User: What surface does this minibinder cover on its target, a bacterial phenylacetic acid degradation protein?

Target: MDFEKSFHPFADLLGFEITQCSNGESVCSVEHHIKLNNTNQVVHGGVIYSLADTGMGAALFSMLEKGERCATIEIKITYFRPSGPHKLVCESRVLKKGKRVAMTESDVYCNGELVAKATGSFAMFSMPRDI

Starting binder: MKEGKKIHIDVFWLYMVVKFEFDDKVDYLERVAEKHPNFKELKKVSDKAKALKKKKLEEIEEYAYTKKEIKKYYDEFMREFKKLKKEFEKIKAQ

A model of the two together, with the target as the first chain:
Amino acid sequence: MDFEKSFHPFADLLGFEITQCSNGESVCSVEHHIKLNNTNQVVHGGVIYSLADTGMGAALFSMLEKGERCATIEIKITYFRPSGPHKLVCESRVLKKGKRVAMTESDVYCNGELVAKATGSFAMFSMPRDI
Amino acid sequence: MKEGKKIHIDVFWLYMVVKFEFDDKVDYLERVAEKHPNFKELKKVSDKAKALKKKKLEEIEEYAYTKKEIKKYYDEFMREFKKLKKEFEKIKAQ
């Protein structure tokens, strides 16, 4: 196994961290840095979206059975207010895990204030087992 | 993952890959033992492999914060698993 390769290179690029991932729940975060900002000098909506996608994916992954994988089908995100230069915290949870599709949601906070909410659907599928 | 532990998410994904690899290796021994005439003796070895897996994953969850630290426990598992697999194959060939 190549331990030096990046296993989640986009999240690594943005600096995402995780502090909880179990039982269909996750908490992800990112410290602010200037490259996260848009032209209005607030955190880019795409960063917030990516944090929510990553968080919901991690929450679902914590419930996957051996050999299962998942991929995003759709995420809808609503931005309530601008995000200042503070740590973002994304709390995600699996709402329903079916056989082929799971429904998820996230709440994104900046400095303790809710700045966005997302809902998502994910496909689940099995990978062939190696012998 | 242990509550309150903060790690880079790329490190968390490495842990999940490692967990799936350990799961696959132990499950293979368990399935082979179930279908073999000497399943009782083979099961003793696959139970040891299952315990090894549990111990190493718990150590990673509690103590590893970096890819290098995960690699340490991964290498420990692989060395011990190799010994158990050799024992398993020896019993299977009887």
């Amino acid at each position: 196994m190549d331990f030096e390769k990046s296993f989640h290179p986009f999240a690594d690029l943005l600096g995402f961290e995780i502090t909880q991932c179990s039982n269909g729940e996750s908490v992800c975060s990112v410290e602010h840095h200037i490259k996260l900002n848009n032209t209005n000098q607030v955190v880019h909506g795409g960063v917030i979206y990516s944090l929510a996608d990553t968080g919901m994916g991690a929450a679902l992954f914590s419930m996957l059975e051996k050999g299962e994988r998942c991929a995003t089908i759709e995420i809808k995100i609503t931005y309530f207010r601008p995000s200042g230069p503070h740590k973002l915290v994304c709390e995600s949870r699996v709402l329903k895990k079916g056989k082929r599709v799971a429904m998820t949601e996230s709440d994104v906070y900046c400095n303790g204030e809710l700045v966005a909410k997302a809902t998502g659907s994910f496909a689940m599928f099995s990978m062939p087992r190696d012998i | 993952m242990k509550e309150g532990k903060k790690i880079h998410i790329d490190v968390f994904w490495l842990y999940m890959v490692v967990k799936f690899e350990f799961d696959d290796k132990v499950d293979y021994l368990e399935r082979v033992a179930e279908k073999h005439p000497n399943f009782k003796e083979l099961k003793k070895v696959s139970d040891k492999a299952k315990a090894l897996k549990k111990k190493k994953l718990e150590e990673i969850e509690e103590y590893a914060y970096t890819k290098k630290e995960i690699k340490k426990y991964y290498d420990e598992f692989m060395r011990e698993f190799k010994k158990l697999k050799k024992e398993f194959e020896k019993i299977k060939a009887q």

Reply: It covers the target's N-terminal loop around Phe3 and Phe7, a strand running through Ile18, and a helix bearing Phe61, with Lys66 and Arg129 at the rim. The binder's opening loop pairs with that strand, and its first helix supplies most other contacts. All structures and binding effects described here come from computation, with no experimental measurement behind them.

User: The first trial is Leu14Tyr. In the binder's first helix, Leu14 rests against target Phe3 and Phe7. What happens?

Reply: Predicted binding is far weaker, so the starting design remains the current lead. The variant cannot be placed reliably on the target, leaving its contacts unknown. Tyrosine may be too bulky or polar for the space beside these rings.

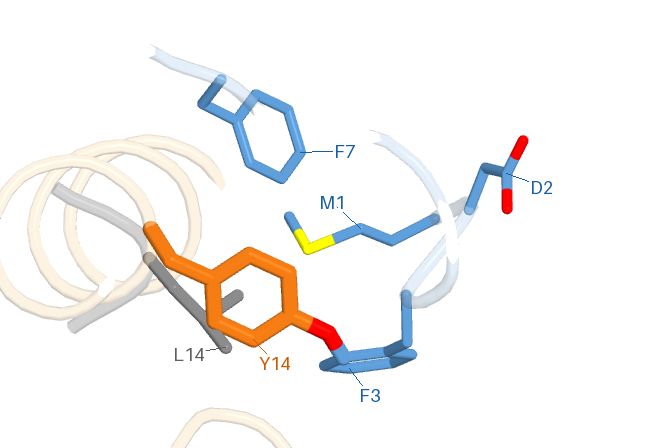
Leu14Tyr is shown with the old side chain in gray, the new one in orange, and target Met1, Asp2, Phe3 and Phe7 in blue. These views use one predicted model apiece and draw its polar contacts as dashes; the text goes by what most predictions agree on, which may be fewer bonds.

User: What about His8Ser, in the binder's opening loop, where histidine touches target Glu17?

Reply: Predicted affinity increases greatly, and this becomes the current lead. Serine only grazes target Phe16, Glu17 and Ile18, but binder Ile9 gains contact with target His8 and Glu17, and binder Phe12 with target Phe61. A smaller residue probably lets its neighbors settle closer.

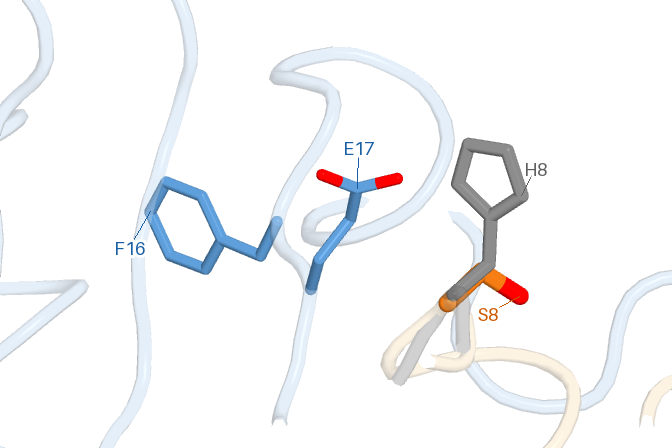
His8Ser is shown beside target Phe16 and Glu17.

User: Binder Ile7 lies against target Ile18, and their backbones share a hydrogen bond. How does Ile7Met fare?

Reply: It is expected to be a much weaker binder, so Ile7 stays. The backbone bond survives, but the packing against Ile18 disappears, and binder Phe12 loses target Phe61. Branched isoleucine may brace this strand pairing better than flexible methionine.

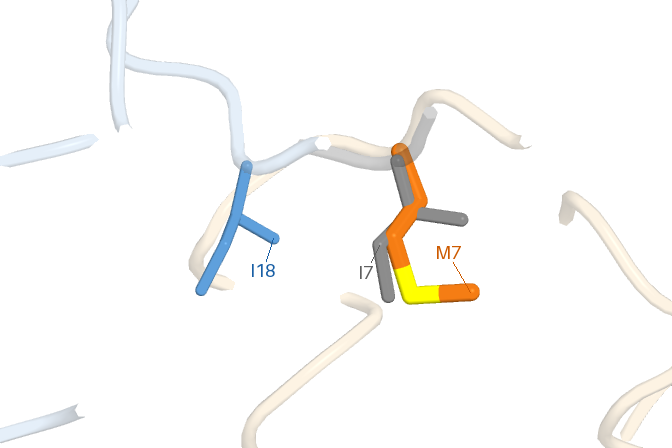
Ile7Met appears next to target Ile18.

User: Lys50, in the binder's second helix, has no lasting contact with the target. What does Lys50Asp do?

Reply: The variant is predicted to bind more tightly, and the substitution is carried forward. Aspartate just reaches target Lys66, which loses its salt bridge to binder Asp27. Exchanging a positive charge for a negative one likely suits this basic rim, even without close contact.

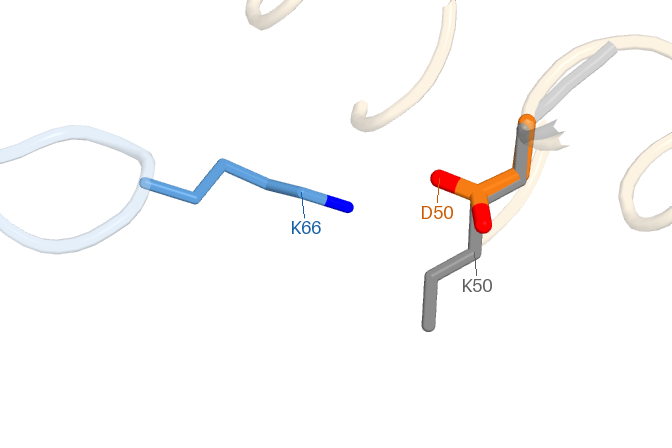
Lys50Asp is drawn with target Lys66.

User: And Trp13Ser? In the current lead, this first-helix tryptophan leans on target Phe7 and His8.

Reply: Predicted binding is stronger, so Ser13 joins the current lead. Serine still touches Phe7 but no longer His8. The contacts do not explain the gain, though the large ring may fit awkwardly against the target's loop.

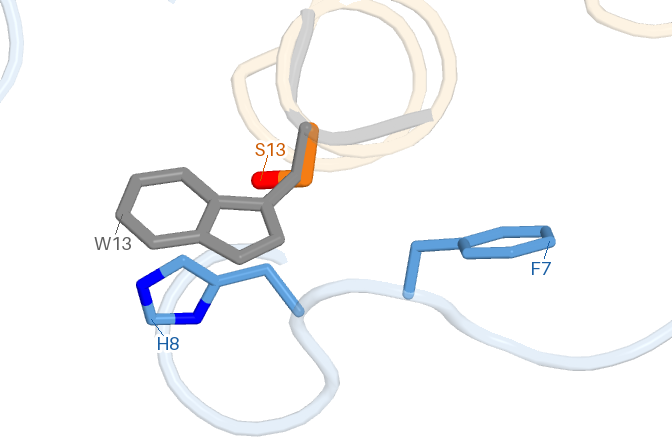
Trp13Ser is shown with target Phe7 and His8.

User: Next door, binder Phe12 sits among target Ile18, Cys21, Ala58 and Phe61. What follows from Phe12Glu?

Reply: Predicted affinity decreases sharply, and phenylalanine is retained. Glutamate merely brushes Ile18, Cys21 and Phe61, while binder Lys19 loses its contact with Phe61. This hydrophobic pocket probably offers a carboxylate little in return for the water it must shed.

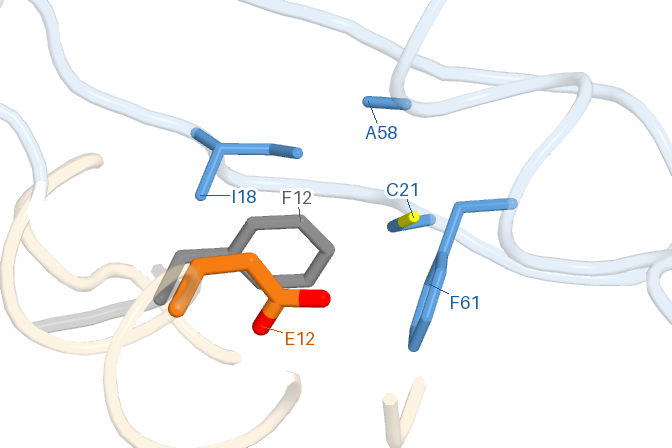
Phe12Glu appears among target Ile18, Cys21, Ala58 and Phe61.

User: Ile9 begins the binder's first helix, touching target His8, Ala11, Phe16, Glu17, Ile18 and Thr54. How does Ile9Met compare?

Reply: Predicted binding is about the same, and Ile9 stays. Methionine loses His8 and Glu17 but keeps the others, along with a backbone hydrogen bond to Phe16. Another hydrophobic side chain of similar size seems able to fill this space.

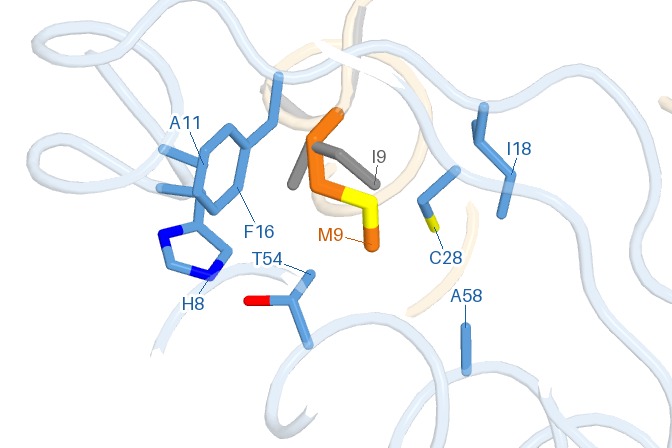
Ile9Met is drawn with target residues including Ala11, Phe16, Ile18 and Thr54.

User: Farther along that helix, Met16 contacts target Phe61. What is the result of Met16His?

Reply: This variant is predicted to bind far more weakly and is set aside. Histidine still meets Phe61, but binder Phe12 and Tyr15 lose that ring, and binder Met1 loses its backbone bond to target Cys21. A rigid, polar side chain may disturb a cluster that pliable methionine accommodates.

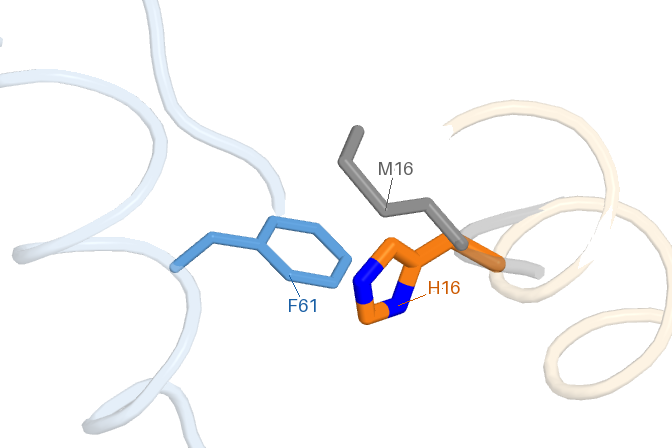
Met16His is shown beside target Phe61.

User: Binder Asp27, also in the first helix, now touches target Lys66 and forms a salt bridge with target Arg129. What about Asp27Leu?

Reply: It is expected to be a stronger binder and becomes the current lead. Leucine only skims target Lys66 and Gly67, but binder Asp50 now forms a salt bridge with Lys66, and binder Asp24 meets target Pro128. The benefit may come from this rearranged rim more than from leucine's own contacts.

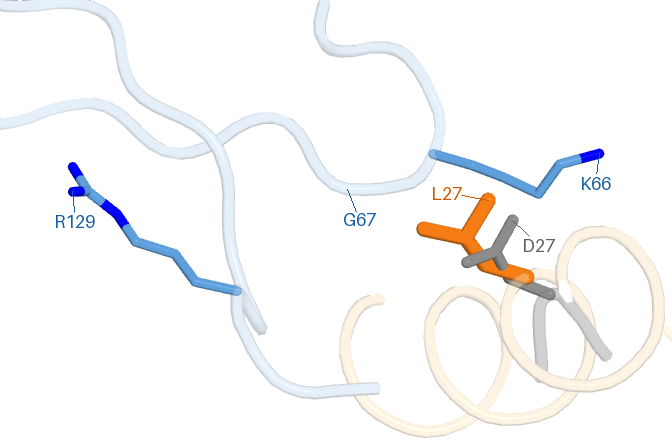
Asp27Leu appears with target Lys66, Gly67 and Arg129.

User: In the binder's third helix, Lys67 hydrogen-bonds to the backbone of target Lys5. Does Lys67Met change anything?

Reply: Predicted affinity is essentially unchanged, so lysine remains. Methionine gives up the hydrogen bond and lies against target Phe7 instead. The new hydrophobic contact may roughly offset the lost polar one.

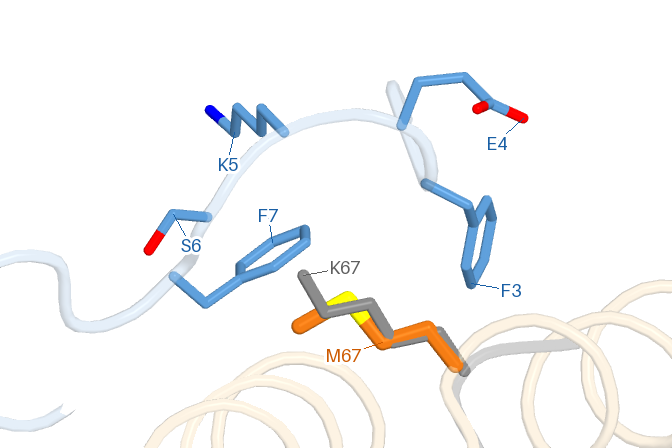
Lys67Met is shown along target residues Phe3 through Phe7.

User: What happens with Phe12Ile, at the binder position surrounded by target Ile18, Cys21, Ala58 and Phe61?

Reply: Predicted binding is much weaker, and Phe12 is kept. Isoleucine reaches only Ile18, which in turn loses contact with the side chains of binder Met1 and Ile7. Together with the glutamate trial, this suggests that hydrophobicity alone is insufficient and that the pocket favors the ring's reach and shape.

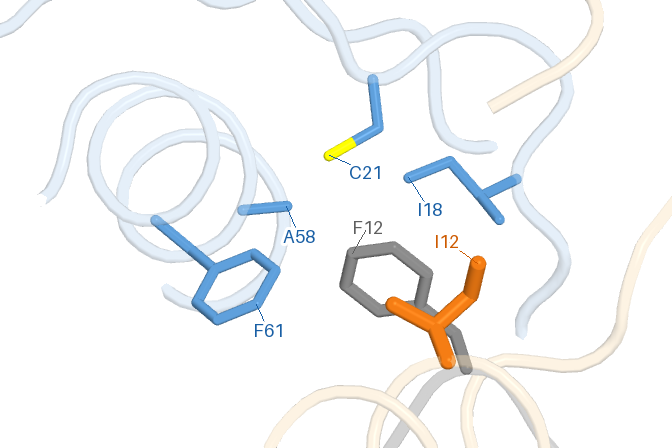
Phe12Ile is drawn among target Ile18, Cys21, Ala58 and Phe61.

User: Phe39, in the binder's second helix, makes no persistent target contact. How does Phe39Tyr do?

Reply: It is predicted to bind about equally well, leaving the current lead as it is. Tyrosine also stays clear of the target, so its added hydroxyl is probably too distant to matter.

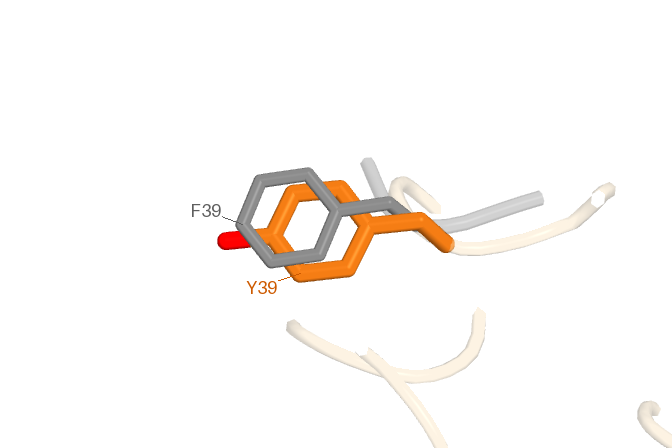
Phe39Tyr is shown with no target residue near enough to draw.

User: Binder Asp10, in the first helix, hydrogen-bonds to target Ser6 and the backbone of Phe7 and His8, close to the like charge of target Asp12. What does Asp10Gln do?

Reply: Predicted affinity decreases, so aspartate stays. Glutamine keeps the Ser6 bond and still touches Asp12, but the bonds to the target backbone vanish. The short carboxylate's hold on that loop appears to be worth more than relief from charge repulsion.

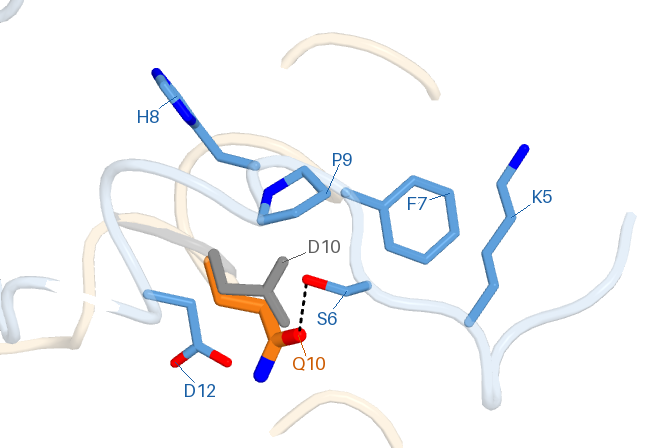
Asp10Gln appears with nearby target residues including Ser6, Phe7, His8 and Asp12.

User: And Lys19Arg, where the binder's first-helix lysine lies against target Phe61?

Reply: Predicted binding holds about level, and the substitution is not adopted. Arginine keeps the Phe61 contact and adds a hydrogen bond to the backbone of target Leu64. Either long side chain can apparently cover the ring, and the extra bond may do little more than replace one to water.

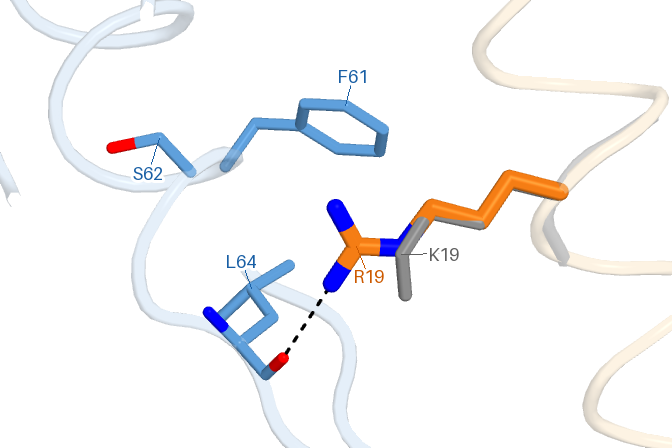
Lys19Arg is shown with target Phe61, Ser62 and Leu64.

User: Back in the binder's opening loop, Ser8 lightly touches target Phe16, Glu17 and Ile18. What comes of Ser8Arg?

Reply: There is little change in predicted affinity, so serine remains. Arginine forms a salt bridge with target Asp12, bonds to its backbone and touches target Gly15. Small size therefore cannot be the whole explanation for serine's advantage over histidine. Flexible arginine may avoid crowding by reaching toward other partners.

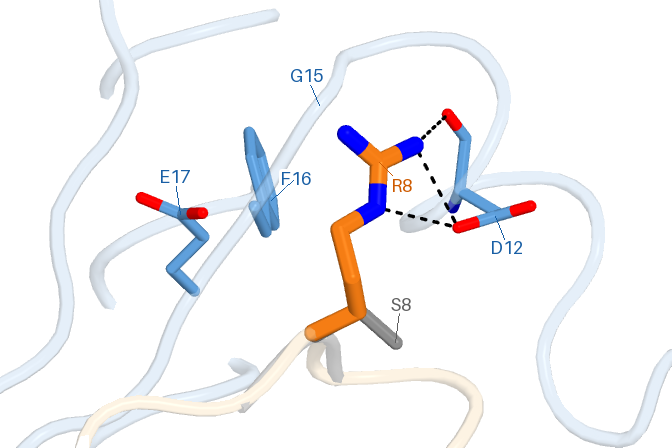
Ser8Arg is drawn with target Asp12, Gly15, Phe16 and Glu17.

User: Val18, in the binder's first helix, makes glancing contact with target Met1 and Phe3. How does Val18Tyr fare?

Reply: The variant is predicted to bind more weakly, and valine is retained. Tyrosine rests on target Met1, but binder Tyr74 loses that residue and binder Leu14 loses target Phe3. The larger ring may displace useful packing, even though binder Lys67 gains contact with target Phe3 and Phe7.

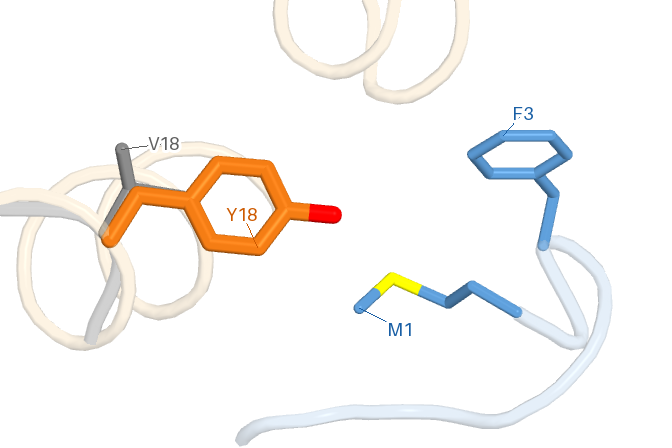
Val18Tyr appears beside target Met1 and Phe3.

User: Which design comes out best overall?

Reply: The one carrying His8Ser, Trp13Ser, Asp27Leu and Lys50Asp. It is predicted to bind far more tightly than the starting design, and its interface is modelled with confidence.

Final binder: MKEGKKISIDVFSLYMVVKFEFDDKVLYLERVAEKHPNFKELKKVSDKADALKKKKLEEIEEYAYTKKEIKKYYDEFMREFKKLKKEFEKIKAQ

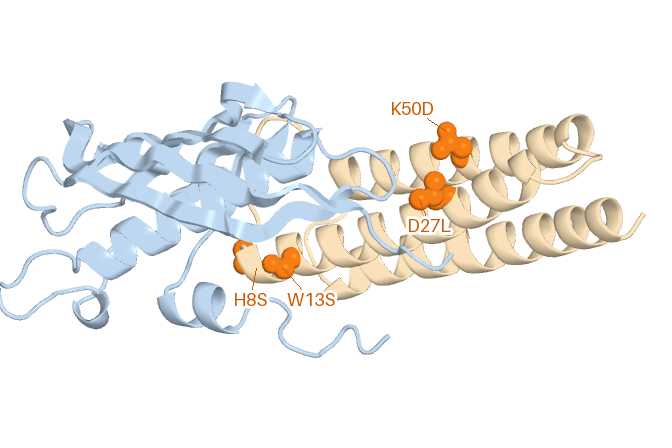
The final complex is shown with the target in pale blue, the binder in pale orange, and side chains that differ from the start as orange spheres.

User: So what does this target want from a binder?

Reply: The predictions favor closely fitted hydrophobic side chains at the center. On the binder, that means branched Ile7 against target Ile18, aromatic Phe12 between target Ile18 and Phe61, Leu14 against target Phe3 and Phe7, and flexible, nonpolar Met16 on target Phe61. Binder position 9 accepts isoleucine or methionine, while Asp10 supplies hydrogen bonds to the target's N-terminal loop.

Around that center, they favor serine or arginine over histidine at binder position 8, and serine over tryptophan at 13. Near target Lys66, they prefer aspartate at binder position 50, joined by leucine at 27. The substitutions tried at binder positions 19, 39 and 67 make little predicted difference.

They argue against tyrosine at binder positions 14 and 18, methionine at 7, glutamine at 10, histidine at 16, and trading the ring at 12 for a charged or shorter side chain. On this surface, the predictions reward preserving the fit of neighboring residues more consistently than adding a new contact.